# Reading a nanobody interface on a stress-response A/B barrel protein

The surface this nanobody covers is made of two helical stretches and a piece of loop, where acidic side chains lie among aromatic and aliphatic ones. It belongs to a stress-response A/B barrel domain-containing protein from the fungal family Nectriaceae, and the sequence shown may be just one domain.

Target: MSSPVTRLTLFKIPKDEDQHHLLDLCKEIPQKAVKNGKPYITSVQADKAKPDQRAQGFTIVAISTFKSEEEFDYYDKEFPAYVELRTFAKSVNGGVAMVYFENEVVLLG

Starting nanobody: EVQLVESGGGLVQAGESLRLSCAASGSLSSIYIMGWYRQPPGKQREGVAAIISDGAAYYAESVKGRFAISKANAKNTVYLQMNSLRPEDTAVYYCKVRDRRGAYWGQGTQVTVSS

Backbone model:
Amino acid sequence: MSSPVTRLTLFKIPKDEDQHHLLDLCKEIPQKAVKNGKPYITSVQADKAKPDQRAQGFTIVAISTFKSEEEFDYYDKEFPAYVELRTFAKSVNGGVAMVYFENEVVLLG
Amino acid sequence: EVQLVESGGGLVQAGESLRLSCAASGSLSSIYIMGWYRQPPGKQREGVAAIISDGAAYYAESVKGRFAISKANAKNTVYLQMNSLRPEDTAVYYCKVRDRRGAYWGQGTQVTVSS
Repeated sequence: MSSPVTRLTLFKIPKDEDQHHLLDLCKEIPQKAVKNGKPYITSVQADKAKPDQRAQGFTIVAISTFKSEEEFDYYDKEFPAYVELRTFAKSVNGGVAMVYFENEVVLLG
Repeated sequence: EVQLVESGGGLVQAGESLRLSCAASGSLSSIYIMGWYRQPPGKQREGVAAIISDGAAYYAESVKGRFAISKANAKNTVYLQMNSLRPEDTAVYYCKVRDRRGAYWGQGTQVTVSS
């Protein structure tokens, strides 16, 4: 098991103050995402989506990279790293889409 | 302006139970999650349990089935029932609550479990 896993989550969060709070929670993820004393998330990217009709109402994007699918499962299911973010997002979003993948195609331009 | 007061810690023998309480007071606009963290001797602080506004509870794997978190909304109070305690549960236990303005921590209460 050596393939990194990337998680992409899109949120429909209409209010600006809620978007800001969600981004603040995203900033905390690297410190919280520790398993057996070792960090298991290699990067977190998150920001407001630019306005575009094709965004279909999604207003926040978050991208996280995990060392493996095992650590992705741990993050998604186990306390403590994701619970606070998920709980807040659930209370304020009008929709969520999540995909995760192993990067089959990586082209550095 | 938010104050958290933990109580219920102490010294117990393995296999015994303790119940921790944490009362939150001050300017709490909307608490969406309350929880317990612990710091074992010489180790980093780790999450133990959390409860959200609708009552759903989440637990660290090491305490599932032994600990139960609950809350009394009218009192802004969260509880941690700790059953079947083990020496490795020895730690300072901290209450944490979070609203849209920030996270707030208690001062901690010592739990010591002797063999």

Every structure and binding outcome here is computed, with no affinity measurement behind it. Residues are numbered sequentially along each chain, not by an antibody scheme. Substitutions are always in the binder, and each variant is compared with the baseline, the best design so far.

## I52V

The binder's I52, in CDR2, packs against target T87. What does shortening it to valine mean for binding?

Predicted binding is essentially unaltered. V52 still reaches T87, so the extra carbon of isoleucine seems dispensable. The starting design remains the baseline.

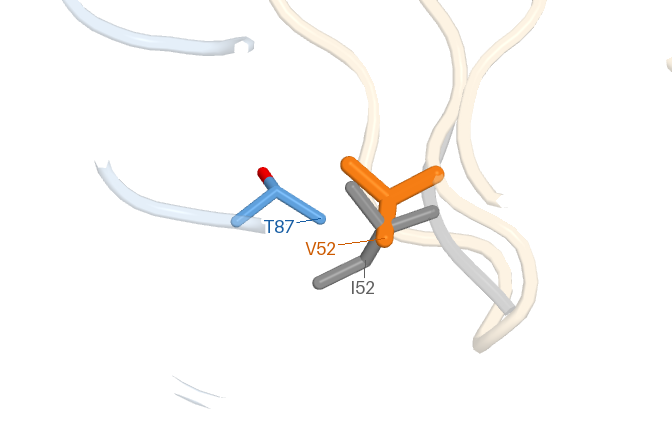
I52V beside target T87, with the old side chain in gray, the new one in orange and the target in blue. These views use one predicted model apiece and draw its polar contacts as dashes; the text counts only contacts that most of the models share.

## R98Q

In CDR3, R98 lies against target L25 and E84 and forms salt bridges with E28 and E84, although the target's positive K32 is close. Is the binder improved by glutamine here?

It appears not; predicted binding worsens. Q98 only grazes target H21, L25 and E84, and the binder's R100 loses its salt bridge to E17 and backbone hydrogen bond to H21. A shorter, neutral side chain probably cannot replace one that spans two carboxylates.

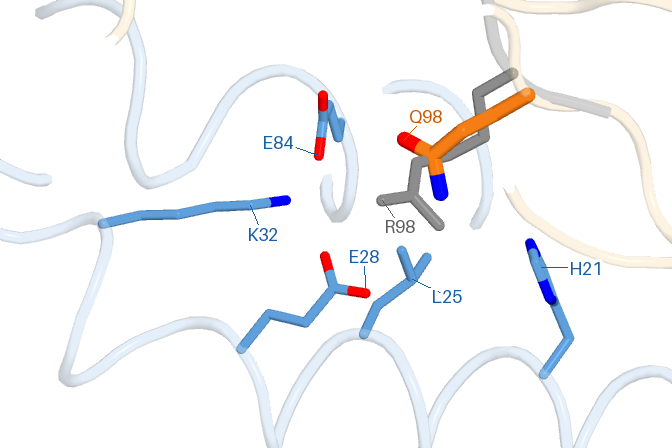
R98Q with target H21, L25, E28, K32 and E84.

## I33F/I52V/K96F

I33, in CDR1, packs against target V83 and E84, and I52 against T87. K96, in CDR3, pairs with target E84 while sitting near K32. Do the three substitutions together hurt or help?

They are predicted to help, and this variant becomes the baseline. F33 adds target F79 to its contacts, V52 keeps T87, and F96 rests against E84 without a salt bridge. The binder's Y37 loses its packing on F79. Broader coverage by F33 or relief of repulsion from K32 could contribute, but this variant cannot separate them.

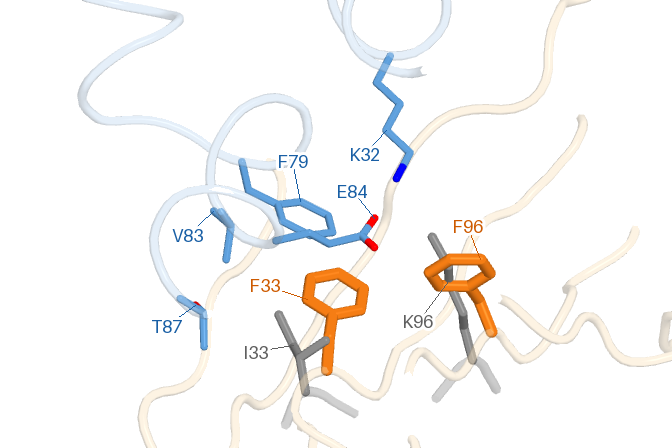
I33F and K96F with target K32, F79, V83, E84 and T87.

## A50I/V52T

In CDR2, the small A50 touches target F79, and V52 touches T87. Does A50I/V52T cost us anything?

Yes, a great deal of predicted binding is lost, and no reliable bound arrangement emerges. Isoleucine may crowd F79, or threonine may make a nonpolar contact too polar; either could be responsible.

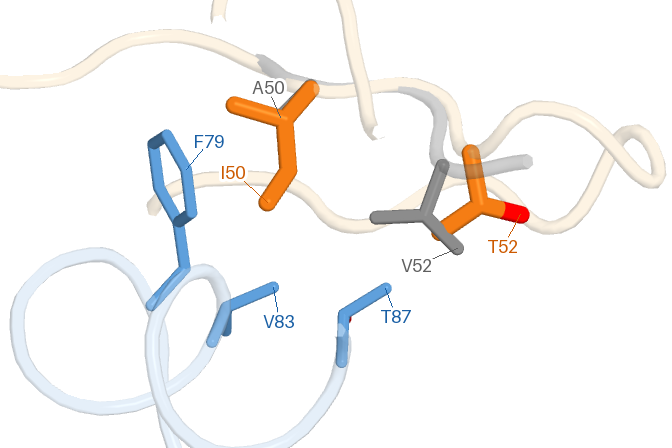
A50I/V52T overlaid on the baseline's pose, with target F79, V83 and T87.

## Y59A

Y59, in CDR2, only brushes target F79. With alanine in its place, would the binder lose its grip?

No, its predicted grip stays about the same. A59 is just as marginal a contact, suggesting that the ring contributes little to the interface. The baseline keeps Y59.

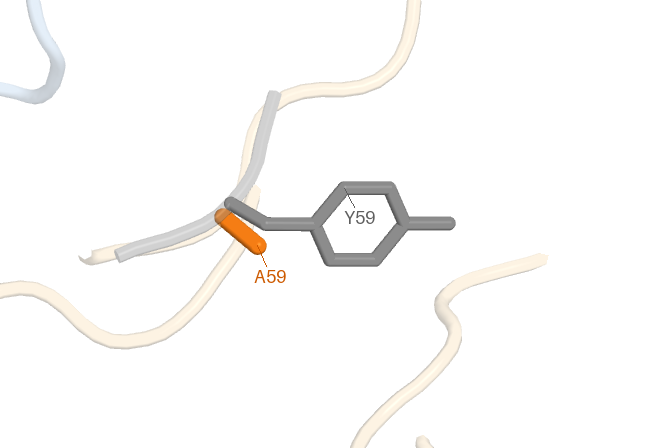
Y59A, with no target residue near enough to be drawn.

## F33R

The binder's F33 lies across target F79, V83 and E84. What is the consequence of putting arginine there?

Predicted binding is sharply reduced, and the model cannot place the binder with confidence. Although E84 might seem to invite a positive charge, F79 and V83 are hydrophobic, and burying a charge against them is probably costly.

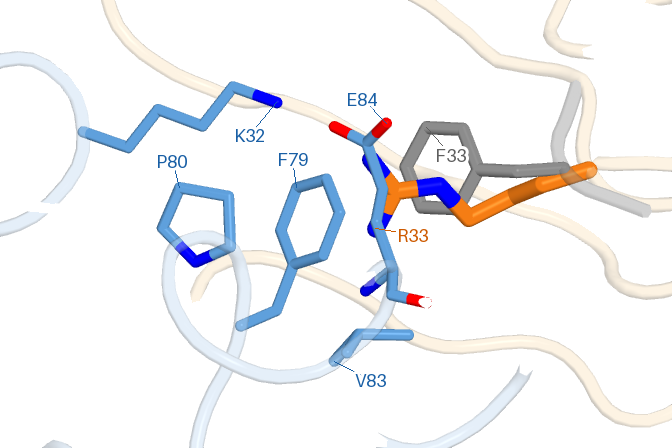
F33R overlaid on the baseline's pose, with target K32, F79, P80, V83 and E84.

## R98D

The binder's R98 bridges target E28 and E84 and leans on L25, with K32 nearby. Does aspartate improve the design?

It appears not; predicted binding is far worse, with no dependable pose. Any attraction to K32 is likely outweighed by placing a short, negative side chain near two glutamates.

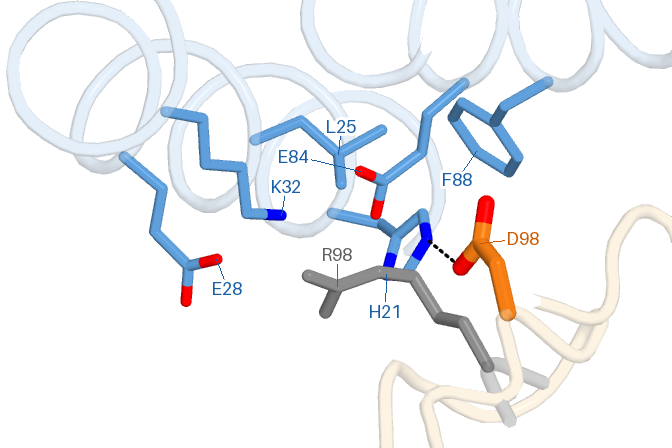
R98D with target H21, L25, E28, K32, E84 and F88.

## S53N/F96K

S53, in CDR2, makes only glancing contact with target T87, while F96 packs against E84. Does S53N/F96K, which restores the original lysine, help or hurt?

It helps in the prediction, and both substitutions enter the baseline. K96 regains its salt bridge with E84, still close to K32, and the binder's Y37 packs on F79 again. N53 remains at the fringe of T87. The recovered charge pair is a plausible cause, though the two changes are not separated here.

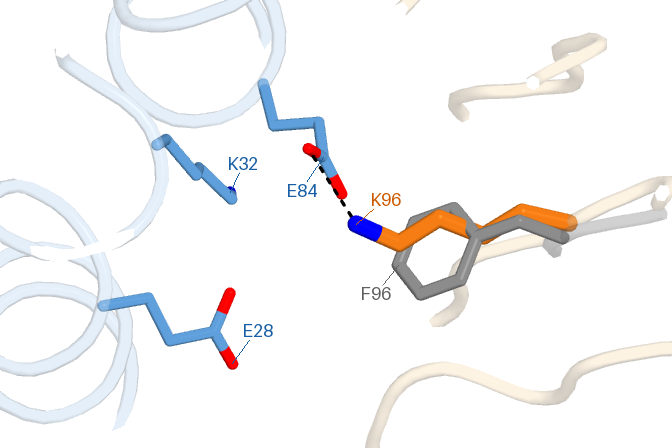
F96K with target E28, K32 and E84.

## R98S

In this baseline, R98 still contacts target L25 and pairs with E28 and E84. Is there a price for replacing it with serine?

Yes, predicted binding is lost. S98 offers a hydrogen bond to E84, and the binder's K96 picks up a salt bridge to E28 and packing on E84. But its F33 loses F79 and V83, and its Y37 loses F79. Arginine's reach and charge seem to support the fit well beyond its own position.

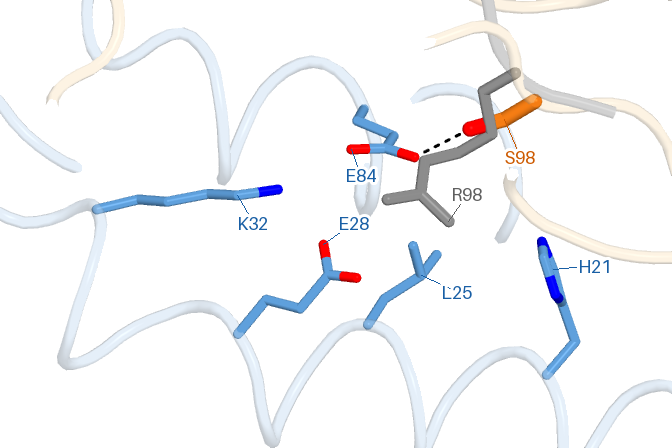
R98S with target H21, L25, E28, K32 and E84.

## S30R/F33M/V52L

S30, in CDR1, has no consistent target contact; F33 covers target F79, V83 and E84; and V52 meets T87. Would S30R/F33M/V52L loosen the binder's grip?

Yes, its predicted grip loosens drastically, leaving no trustworthy pose. Methionine lacks the flat, rigid face of phenylalanine, leucine branches differently from valine, and arginine adds bulk and charge. We cannot tell which matters most.

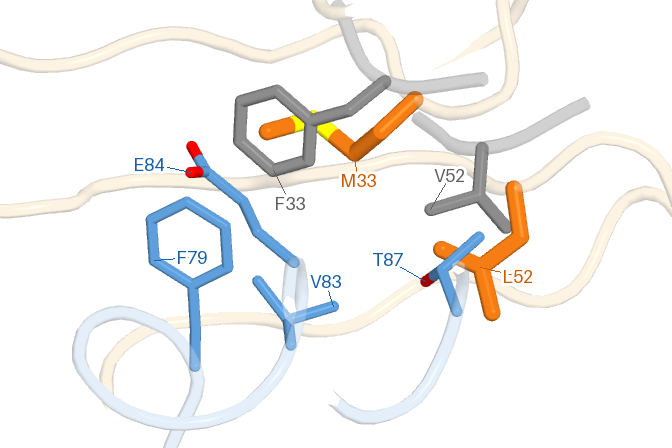
F33M and V52L with target F79, V83, E84 and T87.

## K96F

The binder's K96 pairs with target E84 at the price of lying near K32. What happens to binding when phenylalanine is its only change?

Predicted binding is reduced, so K96 stays. F96 packs against E84 with no salt bridge, and the binder's Y37 again loses F79. The charge pair appears to be worth more than the repulsion costs. In hindsight, the gain from I33F/I52V/K96F probably came from F33, since I52V alone changes little.

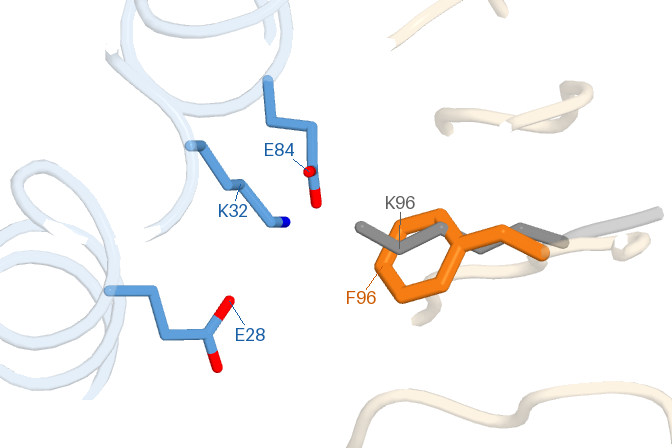
K96F with target E28, K32 and E84.

## R98S/R100A

R98 bridges target E28 and E84. Its CDR3 neighbour R100 forms a salt bridge with target D18, hydrogen-bonds through the backbone to H21, and packs against F88. Is the binder improved by replacing both arginines?

It appears not; binding worsens in the model. S98 hydrogen-bonds to E84, while A100 scarcely reaches H21 and F88. The binder's K96 gains contacts with E28 and E84, and its D99 gains a backbone hydrogen bond to H21, but F33 loses V83. Because R98S is already unfavourable alone, the share due to R100A is uncertain.

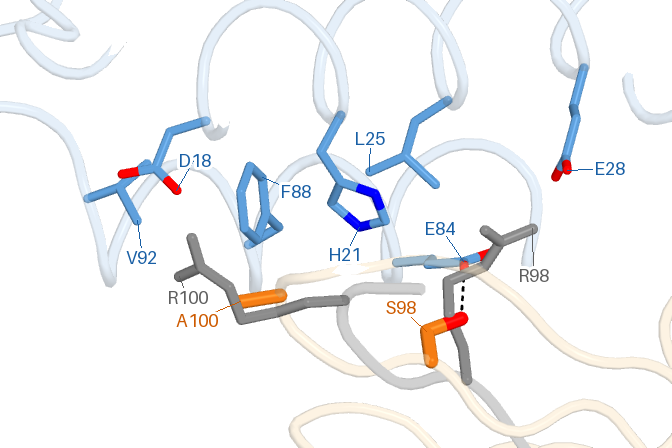
R98S/R100A with target D18, H21, L25, E28, E84, F88 and V92.

## F33Y

The binder's F33 packs against target F79, V83 and E84. Does adding a hydroxyl to its ring hurt or help?

It is predicted to help, and Y33 joins the baseline. Tyrosine keeps V83 and E84, yet neither it nor the binder's Y37 now packs on F79. The contacts do not explain the gain. A ring with a polar tip may suit this partly charged patch, but no new hydrogen bond is seen.

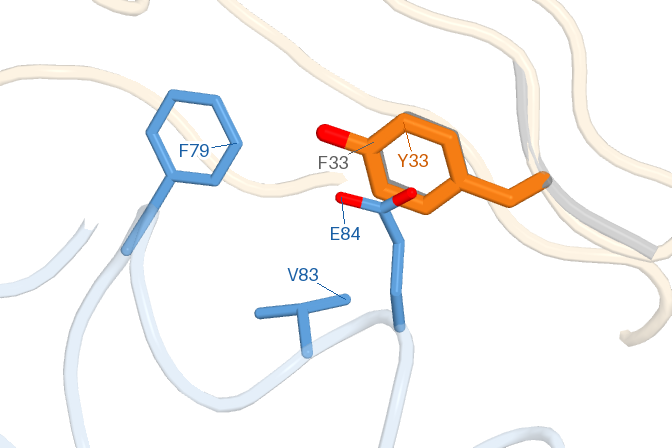
F33Y with target F79, V83 and E84.

## Y32L/K96T/G102S

Y32, in CDR1, hydrogen-bonds to target H21 and packs against E84, T87 and F88. K96 pairs with E84, and G102, in CDR3, has no lasting target contact. Does this triple substitution cost anything?

Yes, predicted binding falls steeply, and no convincing complex forms. Leucine cannot make the tyrosine's hydrogen bond, threonine cannot make the lysine's salt bridge, and serine may restrict the loop. Any or all could contribute.

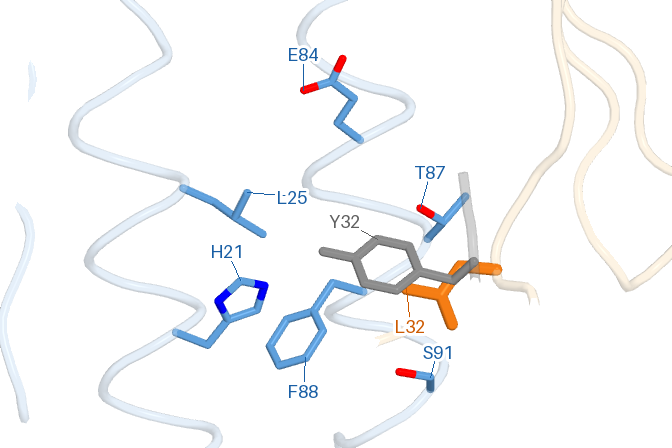
Y32L with target H21, L25, E84, T87, F88 and S91.

## V52L/R98Y/A103G

V52 touches target T87, R98 engages L25, E28 and E84, and A103, in CDR3, makes no regular contact. Would V52L/R98Y/A103G lose hold of the target?

Yes, its predicted hold is far weaker, and its placement is uncertain. Losing arginine's salt bridges would fit the other results at position 98. However, V52L also appears in another strongly disfavoured variant, and glycine may loosen the loop, so the blame cannot be assigned.

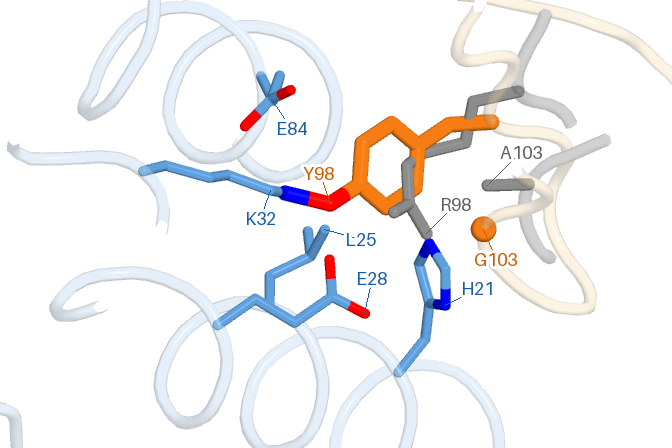
R98Y and A103G with target H21, L25, E28, K32 and E84.

## Y32Q/Y59G

The binder's Y32 reaches target H21, E84, T87 and F88, whereas Y59 just skims F79. What does Y32Q/Y59G do to binding?

Predicted binding is greatly reduced, with no well-defined pose. Since alanine is tolerated at 59, suspicion falls on losing the ring at 32. Glycine could destabilise the strand around 59, though, so this remains an inference.

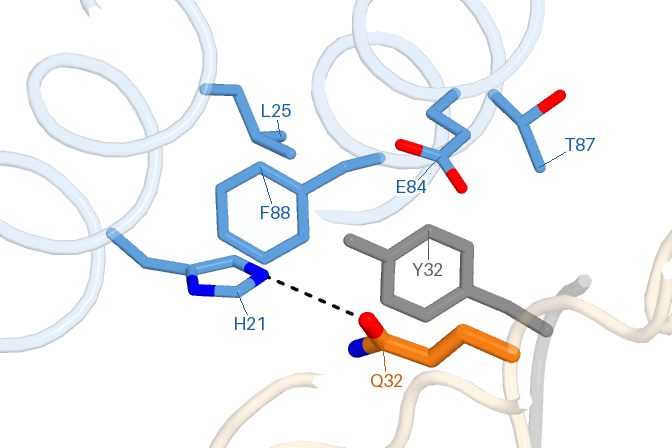
Y32Q with target H21, L25, E84, T87 and F88.

## What this target asks of a binder

The best design overall carries I33Y/I52V/S53N relative to the start. It is predicted to bind far better, although confidence in its modelled interface is only moderate.

Final nanobody: EVQLVESGGGLVQAGESLRLSCAASGSLSSIYYMGWYRQPPGKQREGVAAIVNDGAAYYAESVKGRFAISKANAKNTVYLQMNSLRPEDTAVYYCKVRDRRGAYWGQGTQVTVSS

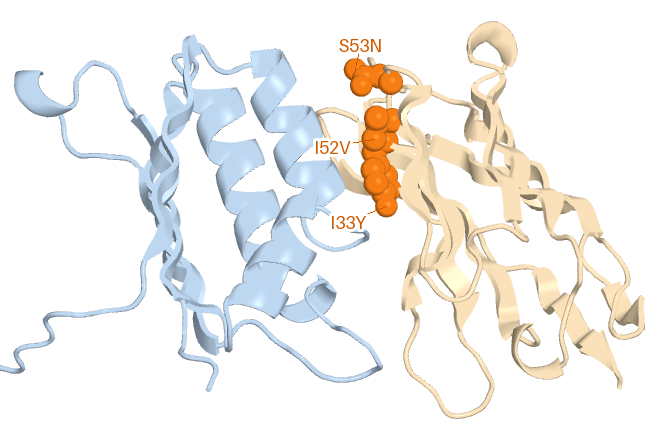
The final complex, with the target in pale blue, the binder in pale orange and the side chains that differ from the start as orange spheres.

The predictions favor long, positive side chains facing the target's acidic residues. Binder R98 spans E28 and E84, and K96 also pairs with E84, both despite nearby K32. R100 reaches target D18 and framework K64 reaches E78, though neither is tested alone.

They also favor aromatic rings in CDR1: tyrosine ahead of phenylalanine at 33, over target V83 and E84, and probably tyrosine at 32, against H21, T87 and F88. In CDR2, the favored design has a small A50 and an aromatic Y58 against target F79, with valine at 52 on T87, where isoleucine does about as well. The ring at 59 appears dispensable, and the value of N53 is unresolved.

The clearest things to avoid, by these predictions, are arginine at 33, phenylalanine in place of K96, and shorter neutral or, especially, acidic residues at 98. Replacing Y32, enlarging A50, or putting leucine or threonine at 52 also warrants caution, although that evidence comes only from combined substitutions.